Reshaping a minibinder for a DUF5710 protein

A lone tryptophan sits among tyrosines and acidic side chains at this site on a DUF5710 domain-containing protein from Lacrimispora. Facing it is a helical minibinder of 83 residues. Nothing here is measured: every structure and every effect on binding is a prediction.

The target sequence: MPLYLQVPYEEREQAKKLGAVWDNGRKQWYVANKNNYQKFLRWYPYLDGCDDIICDWVYIVRTKYKCPKCNKNTSVIAFAIQNHFEVEVTKSGKIKKWDYHDEFIRLIQREDEVLFGSDEEQRNHNRFENYLRNRFGYYYESSNCYVNHCWECGAVLEFSLLHEIPGGPFYLDTLYFKGVPQPKDFRLFKLFLCEDGLFTQYYTGDGIYTYDQFILDENKKIEILDFKISIMDL

The starting binder: GIEELMEEFRKLLKSKGLDIDEKRFEKVIRRVDKIHNEYGLTAFQFAFNFVKKFYRRFERQGMDKKEMRELLEELAELYRKLV

This is the structural model for those sequences.
Amino acid sequence: MPLYLQVPYEEREQAKKLGAVWDNGRKQWYVANKNNYQKFLRWYPYLDGCDDIICDWVYIVRTKYKCPKCNKNTSVIAFAIQNHFEVEVTKSGKIKKWDYHDEFIRLIQREDEVLFGSDEEQRNHNRFENYLRNRFGYYYESSNCYVNHCWECGAVLEFSLLHEIPGGPFYLDTLYFKGVPQPKDFRLFKLFLCEDGLFTQYYTGDGIYTYDQFILDENKKIEILDFKISIMDL
Amino acid sequence: GIEELMEEFRKLLKSKGLDIDEKRFEKVIRRVDKIHNEYGLTAFQFAFNFVKKFYRRFERQGMDKKEMRELLEELAELYRKLV
Repeated sequence: MPLYLQVPYEEREQAKKLGAVWDNGRKQWYVANKNNYQKFLRWYPYLDGCDDIICDWVYIVRTKYKCPKCNKNTSVIAFAIQNHFEVEVTKSGKIKKWDYHDEFIRLIQREDEVLFGSDEEQRNHNRFENYLRNRFGYYYESSNCYVNHCWECGAVLEFSLLHEIPGGPFYLDTLYFKGVPQPKDFRLFKLFLCEDGLFTQYYTGDGIYTYDQFILDENKKIEILDFKISIMDL
Repeated sequence: GIEELMEEFRKLLKSKGLDIDEKRFEKVIRRVDKIHNEYGLTAFQFAFNFVKKFYRRFERQGMDKKEMRELLEELAELYRKLV
């Protein structure tokens, strides 16, 4: 789904000159040239308590997990980011931009909802989701959440089990790691967005909306062997 | 109950100069409460799951590591008293 904008009528020629396009079906302006997302900051929509994330790539983190239903080893994934911008729009319309360029990989939350502007965009996104389903057992459930599934028994591996319960593979805190080995079996895979991309995330990892498609090159092994995961040290 | 917990959490956050969107605040607390009830988490683990959802926002609002720990302990104590 492209980035949709809140453009006042009197400013429409300015937005058009910067490369915004009118979507007649939705009656909204959107960004047609993804290299220009930052030029449209003044028209970013207020999304109640949400931040936008702008990056060129995301990571898939893959690790082993003992299924609590069948007790067999399975594989689970999460998404992560590194270098990115976060854009916060306040209720009053003030725009803040935060630049993150550091050595830490940060786990992000599950995708809660996928919204598409056109049937073509939806078909292209469905191809990426089919890739995740077939390769990782990661796909959408009727609860409007993307979740992992056990390869052996098909059990839904809830986000809470993996991210929010001590002992979960993505429950990364200092209290947990003081008595447990670091996650040395993490495998990190880099996915490039098809173009310079917006990777929207509602509210600090509660959900992910992708505006762009990931580059799916099954013949390229873009595995990262040396990395650091962000740990909330409290 | 949960309504009293939310009110006390709002008061504590305001007393520390922290600002959170109300819809997200309610969503996060109700989710963490559900997880706590299902898996039997401690009050500290409840507070930790709440704080980590807002960690970047609290950090942006000027909280350092010591202040974050103090907030975590205070939130856990409120949970123990009210739940």

Each round mutates the incumbent, the best binder so far, and is compared with it. The starting design is the first incumbent.

Q: How would I to N at position 20, D to R at 21, R to Q at 31 and Y to S at 39 change the interaction with the target?

A: They are predicted to weaken it. Neither new loop residue, at 20 or 21, keeps a steady contact. On helix 2, neutral Q31 gives up the salt bridge to target E164, though S39 still rests on target I165. The lost charge pair may matter, but no single mutation can be blamed.

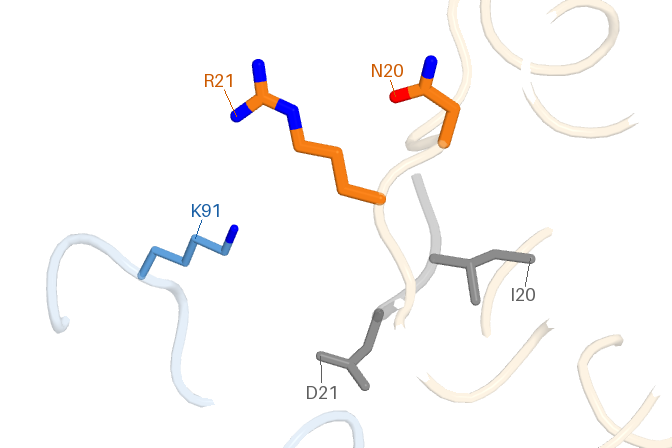
D to R at 21 and I to N at 20 near target K91, with the old binder overlaid on the new pose, old side chains gray, new ones orange and target residues blue. The close-ups each come from a single predicted structure, whose polar contacts are dashed; some don't hold up in repeat predictions, and the text doesn't count them.

Q: A basic question: what does R to K at position 69 do to affinity?

A: It leaves predicted affinity about the same. On helix 4, R69 lies against target L234 and hydrogen-bonds to its backbone, whereas lysine only grazes target Y176. That hold on the target's last residue seems dispensable.

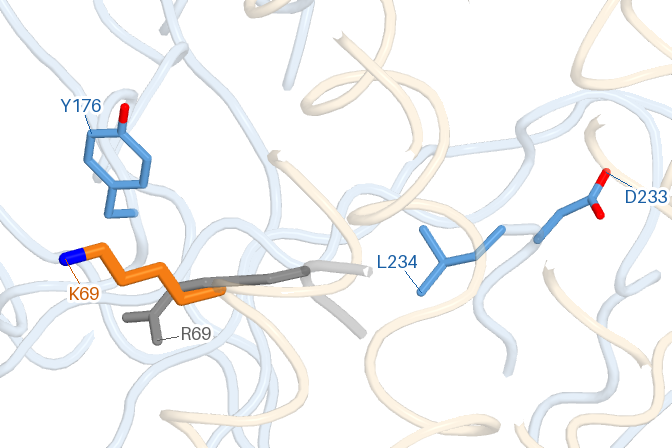
R to K at 69, with target Y176, D233 and L234.

Q: What is the expected binding consequence of I to H at position 35?

A: Decline. This helix 2 isoleucine packs against target S160 and E164. Histidine keeps the first contact and hydrogen-bonds to E164, but binder R31 loses its salt bridge to that glutamate. The new bond may come at the expense of a better one.

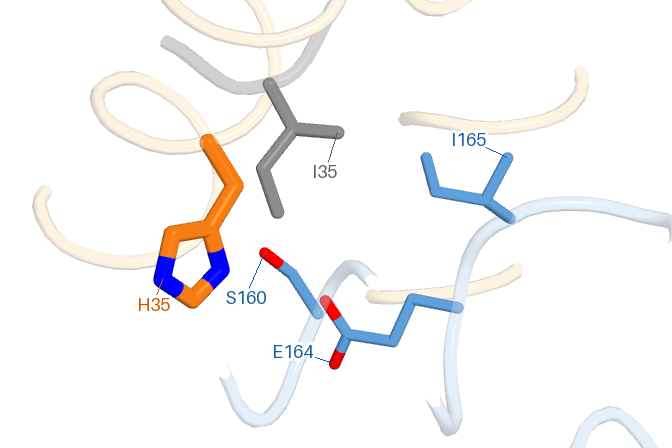
I to H at 35, with target S160, E164 and I165.

Q: Is the interaction likely to be reinforced by K to L at position 52?

A: No, it is likely left as is. Leucine cannot make the hydrogen bond from this helix 3 lysine to the backbone of target H163, and only brushes target Q109 and M232. Binder R31 gains a salt bridge to target E111, which may offset the loss.

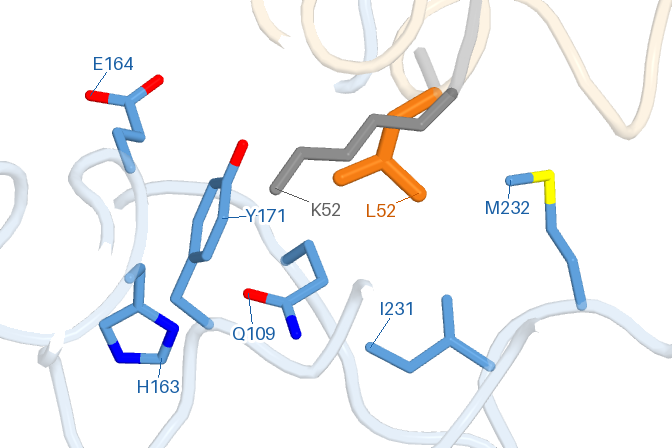
K to L at 52, with target Q109, H163 and M232.

Q: How would F to K at position 48 change the interaction?

A: It would greatly weaken it, by prediction. From helix 3, the phenylalanine packs against target Y171, D173, M232 and L234. Lysine keeps Y171 and forms a salt bridge with D173, but loses the methionine and leucine, and the binder shifts. A charge pair appears a poor substitute for a ring on this largely hydrophobic patch.

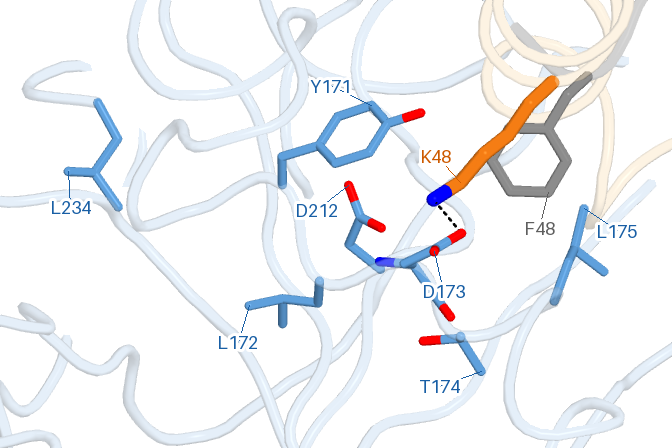
F to K at 48, with target Y171, D173 and L234.

Q: What does K to Y at position 23 do to affinity?

A: It makes little predicted difference. The helix 2 lysine forms a salt bridge with target D48, while tyrosine finds no lasting partner and the pose shifts. That bridge looks optional.

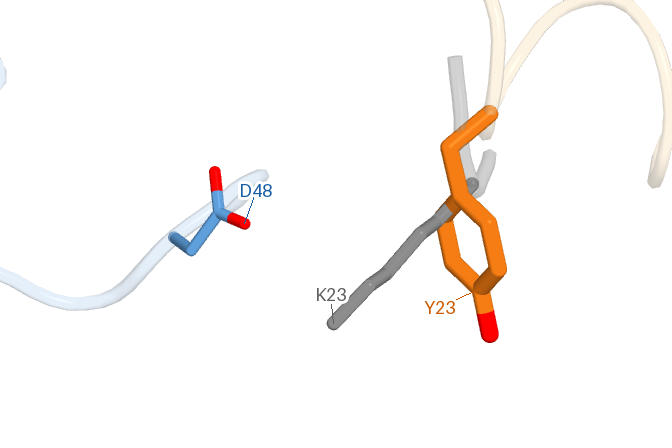
K to Y at 23, with target D48.

Q: What binding change is predicted for D to L at position 21?

A: None. Aspartate and leucine both lean on target G49 from this loop, so the contact does not seem to depend on charge.

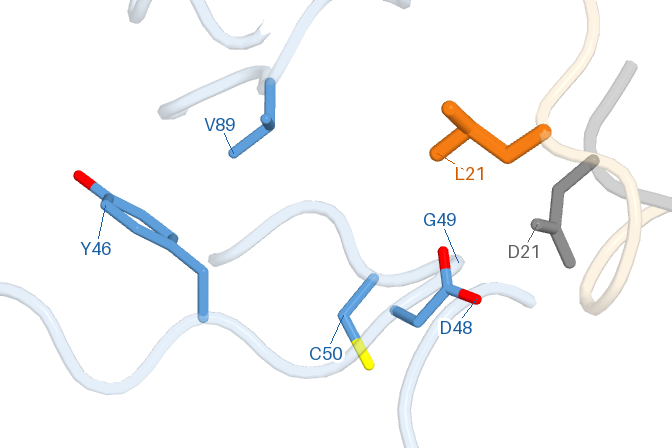
D to L at 21, with target D48, G49 and C50.

Q: Is K to E at position 23 likely to reinforce the interaction?

A: No, it likely undermines it. The salt bridge to target D48 disappears, as does the hydrogen bond from binder R60 to target Y100. Tyrosine drops the same bridge without penalty, so the trouble may be placing a negative charge near an acidic surface.

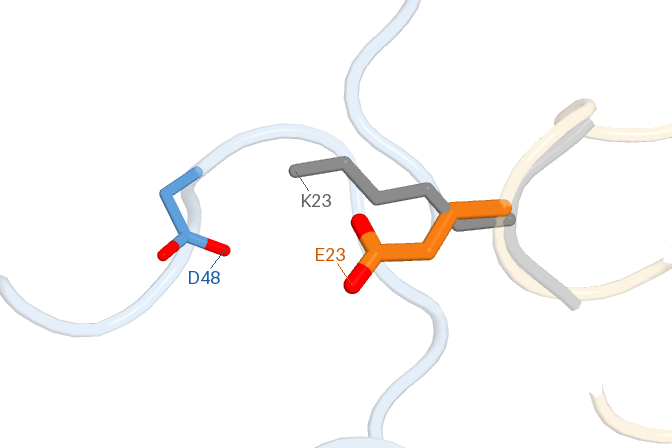
K to E at 23, with target D48.

Q: How would R to E at position 31, Y to L at 39, K to A at 53 and R to F at 69 change the interaction?

A: They are expected to weaken it severely, and no reliable bound arrangement emerges. In the incumbent, R31 and helix 3's K53 both pair with target E164, Y39 touches target I165, and R69 holds target L234. Removing those positive charges around E164 while adding an acid is a plausible cause, though untested alone.

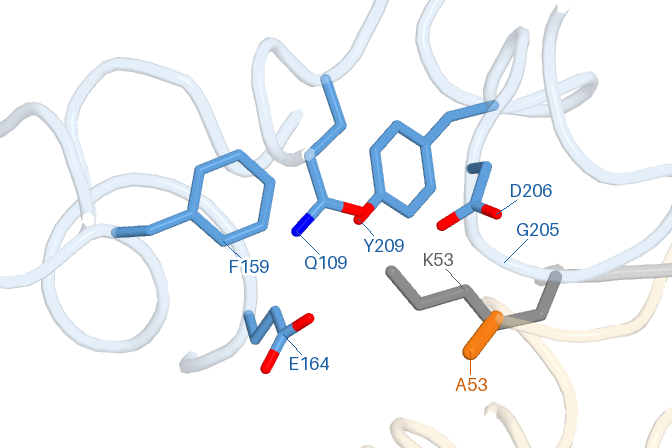
K to A at 53, with target Q109 and E164.

Q: And what does L to R at position 41 do to affinity?

A: It sharply reduces predicted affinity. The leucine, in the loop between helices 2 and 3, packs on target I165. With arginine the complex is too uncertain to read contacts from, but a long, charged side chain probably suits this greasy spot badly.

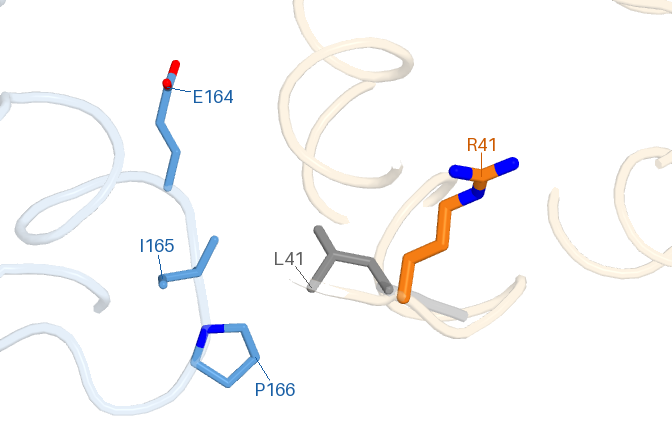
L to R at 41, with target E164, I165 and P166.

Q: A verdict on the predicted effect on binding of L to V at position 72?

A: Improvement. This helix 4 residue hardly meets the target either way: leucine skims target L234, and valine skims target L175 and Y176. But the binder shifts, bringing its F48 onto L175 and Y176 and its Y39 onto target S160. The smaller side chain may act indirectly by allowing a better seating. This design becomes the incumbent, and later rounds start from its shifted contacts.

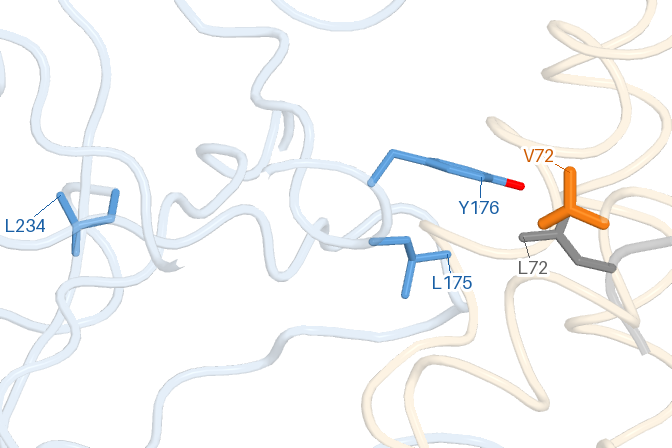
L to V at 72, with target L175, Y176 and L234.

Q: Is the interaction likely to be reinforced by D to E at position 21, F to Y at 48, Y to E at 55 and R to K at 57?

A: Yes, likely reinforced. Binder Y48 keeps the ring against target Y171, L175 and Y176 and adds a hydrogen bond to target D173, as a tyrosine hydroxyl can. Also on helix 3, position 55 trades packing on target L175 and Y211 for a hydrogen bond to target T174, while 57 loses its salt bridges to target D51 and E88. E21 behaves like the aspartate before it. The new hydrogen bonds may explain the gain, but the credit belongs to the set, and all four mutations pass into the new incumbent.

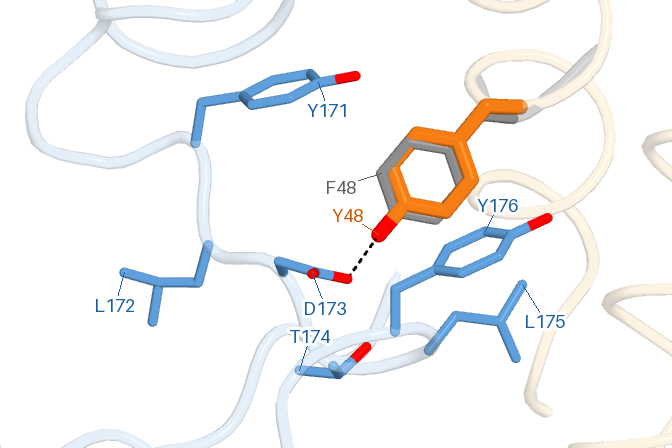
F to Y at 48, with target Y171, D173, L175 and Y176.

Q: How would E to Y at position 21, F to L at 44, R to Y at 56 and E to F at 73 change the interaction?

A: They would weaken it greatly in the prediction. On helix 3, binder R56 forms a salt bridge with target E86 and a hydrogen bond with target Y100; tyrosine keeps only the packing on target Y211. Binder L44 and F73 meet target F177 in place of Y176, and Y21 hydrogen-bonds to target E88. Losing the arginine's polar links is one possible cause among several.

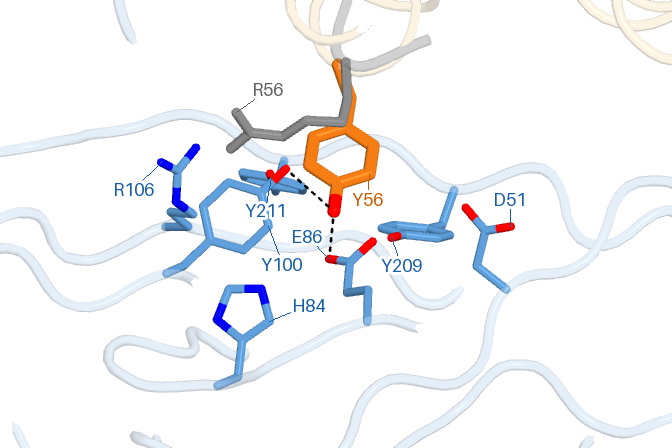
R to Y at 56, with target E86, Y100 and Y211.

Q: What happens to affinity with K to L at position 65?

A: It is predicted to fall. The helix 4 lysine packs on target L175 and hydrogen-bonds to the backbone of target T174. Leucine keeps the packing and touches target K178, but cannot donate that bond. Binder N49 and K52 also stop packing on target Y171, suggesting that the lysine helps seat this whole loop.

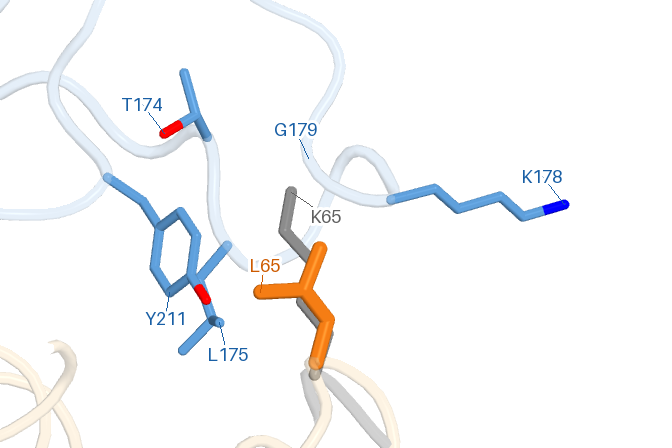
K to L at 65, with target T174, L175 and K178.

Q: What is the expected result for binding of R to H at position 31, E to K at 38, F to Y at 44 and R to K at 60?

A: Decline. Binder H31 hydrogen-bonds to target E164 but loses the salt bridges to it and to target E111, and Y44 comes off target Y176. On helix 3, K60 keeps target E86 and W98 and pairs with target D51, but drops the hydrogen bond to target Y100. On helix 2, K38 turns a like-charge encounter with target E158 into a salt bridge. The added charge pairs apparently fail to cover the losses.

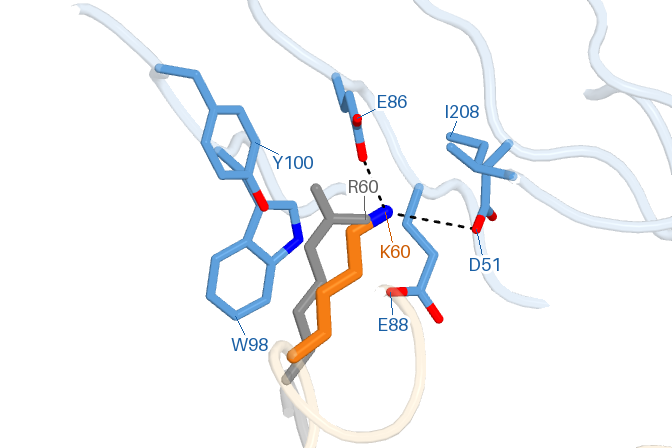
R to K at 60, with target D51, E86, W98 and Y100.

Q: Are E to D at position 21, E to R at 38, K to L at 52 and R to K at 69 likely to reinforce the interaction?

A: No, they likely undermine it badly. Binder D21 hydrogen-bonds to target Y46 and R38 pairs with target E158. But L52 surrenders the lysine's packing on target Y171, its hydrogen bond to the backbone of target L172 and its salt bridge to target D212. K69 loses a hydrogen bond to the backbone of target L175. The mutations at 52 and 69 are each harmless on the starting design, so those positions may matter more in the shifted pose, though neither is isolated here.

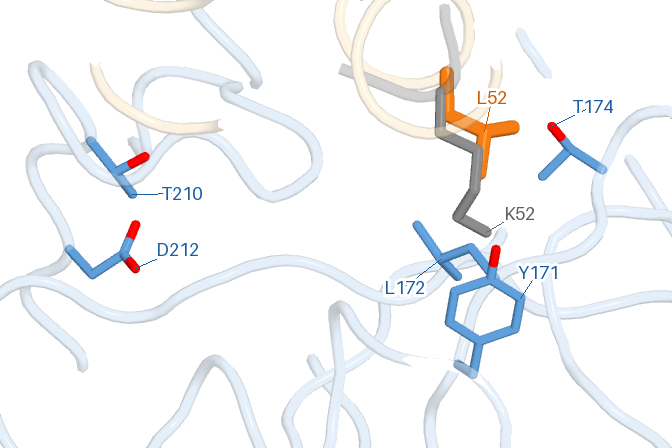
K to L at 52, with target Y171, L172 and D212.

Q: How would K to R at position 27 change the interaction?

A: It likely wouldn't change it. Arginine loses some packing but keeps this helix 2 position's salt bridge to target D206, so either positive side chain seems to serve.

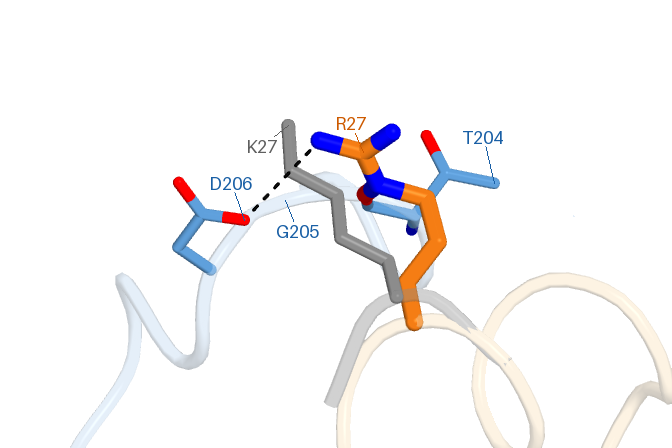
K to R at 27, with target D206.

The best design overall comes from round 12, carrying L to V at 72, D to E at 21, F to Y at 48, Y to E at 55 and R to K at 57. It is predicted to bind far better than the start, with a confidently modelled interface.

Its sequence: GIEELMEEFRKLLKSKGLDIEEKRFEKVIRRVDKIHNEYGLTAFQFAYNFVKKFERKFERQGMDKKEMRELVEELAELYRKLV

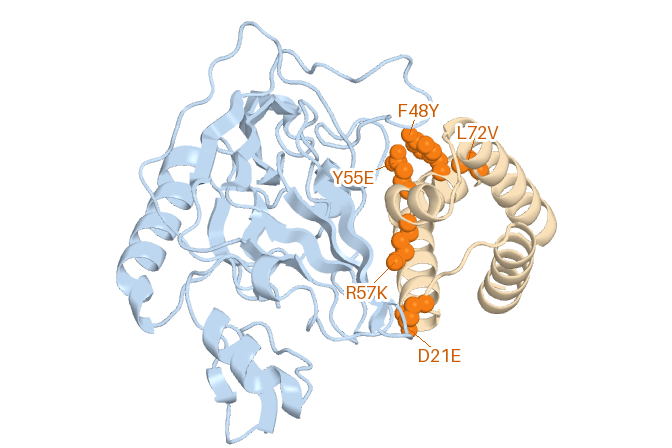
The final complex, with the target pale blue, the binder pale orange and side chains that differ from the start as orange spheres.

For this target, the predictions favor an aromatic ring at binder position 48 against target Y171, L175 and Y176, with tyrosine also reaching target D173. They favor hydrophobic residues at 41, against target I165, and at 35, along with the smaller valine at 72. Lysine at 65 suits the backbone of target T174.

Around these, the favored design meets the target's acids with positive side chains: binder R31 and K53 at target E164, K52 at target D212, R56 and R60 at target E86, and lysine or arginine at 27 for target D206. Support for most of these charges comes only from modelled contacts and combined mutations.

The predictions argue against arginine at 41, lysine at 48, histidine at 35, glutamate at 23 and leucine at 65. A new salt bridge or hydrogen bond is no guarantee of a predicted gain, especially when it displaces hydrophobic packing or an existing charge pair.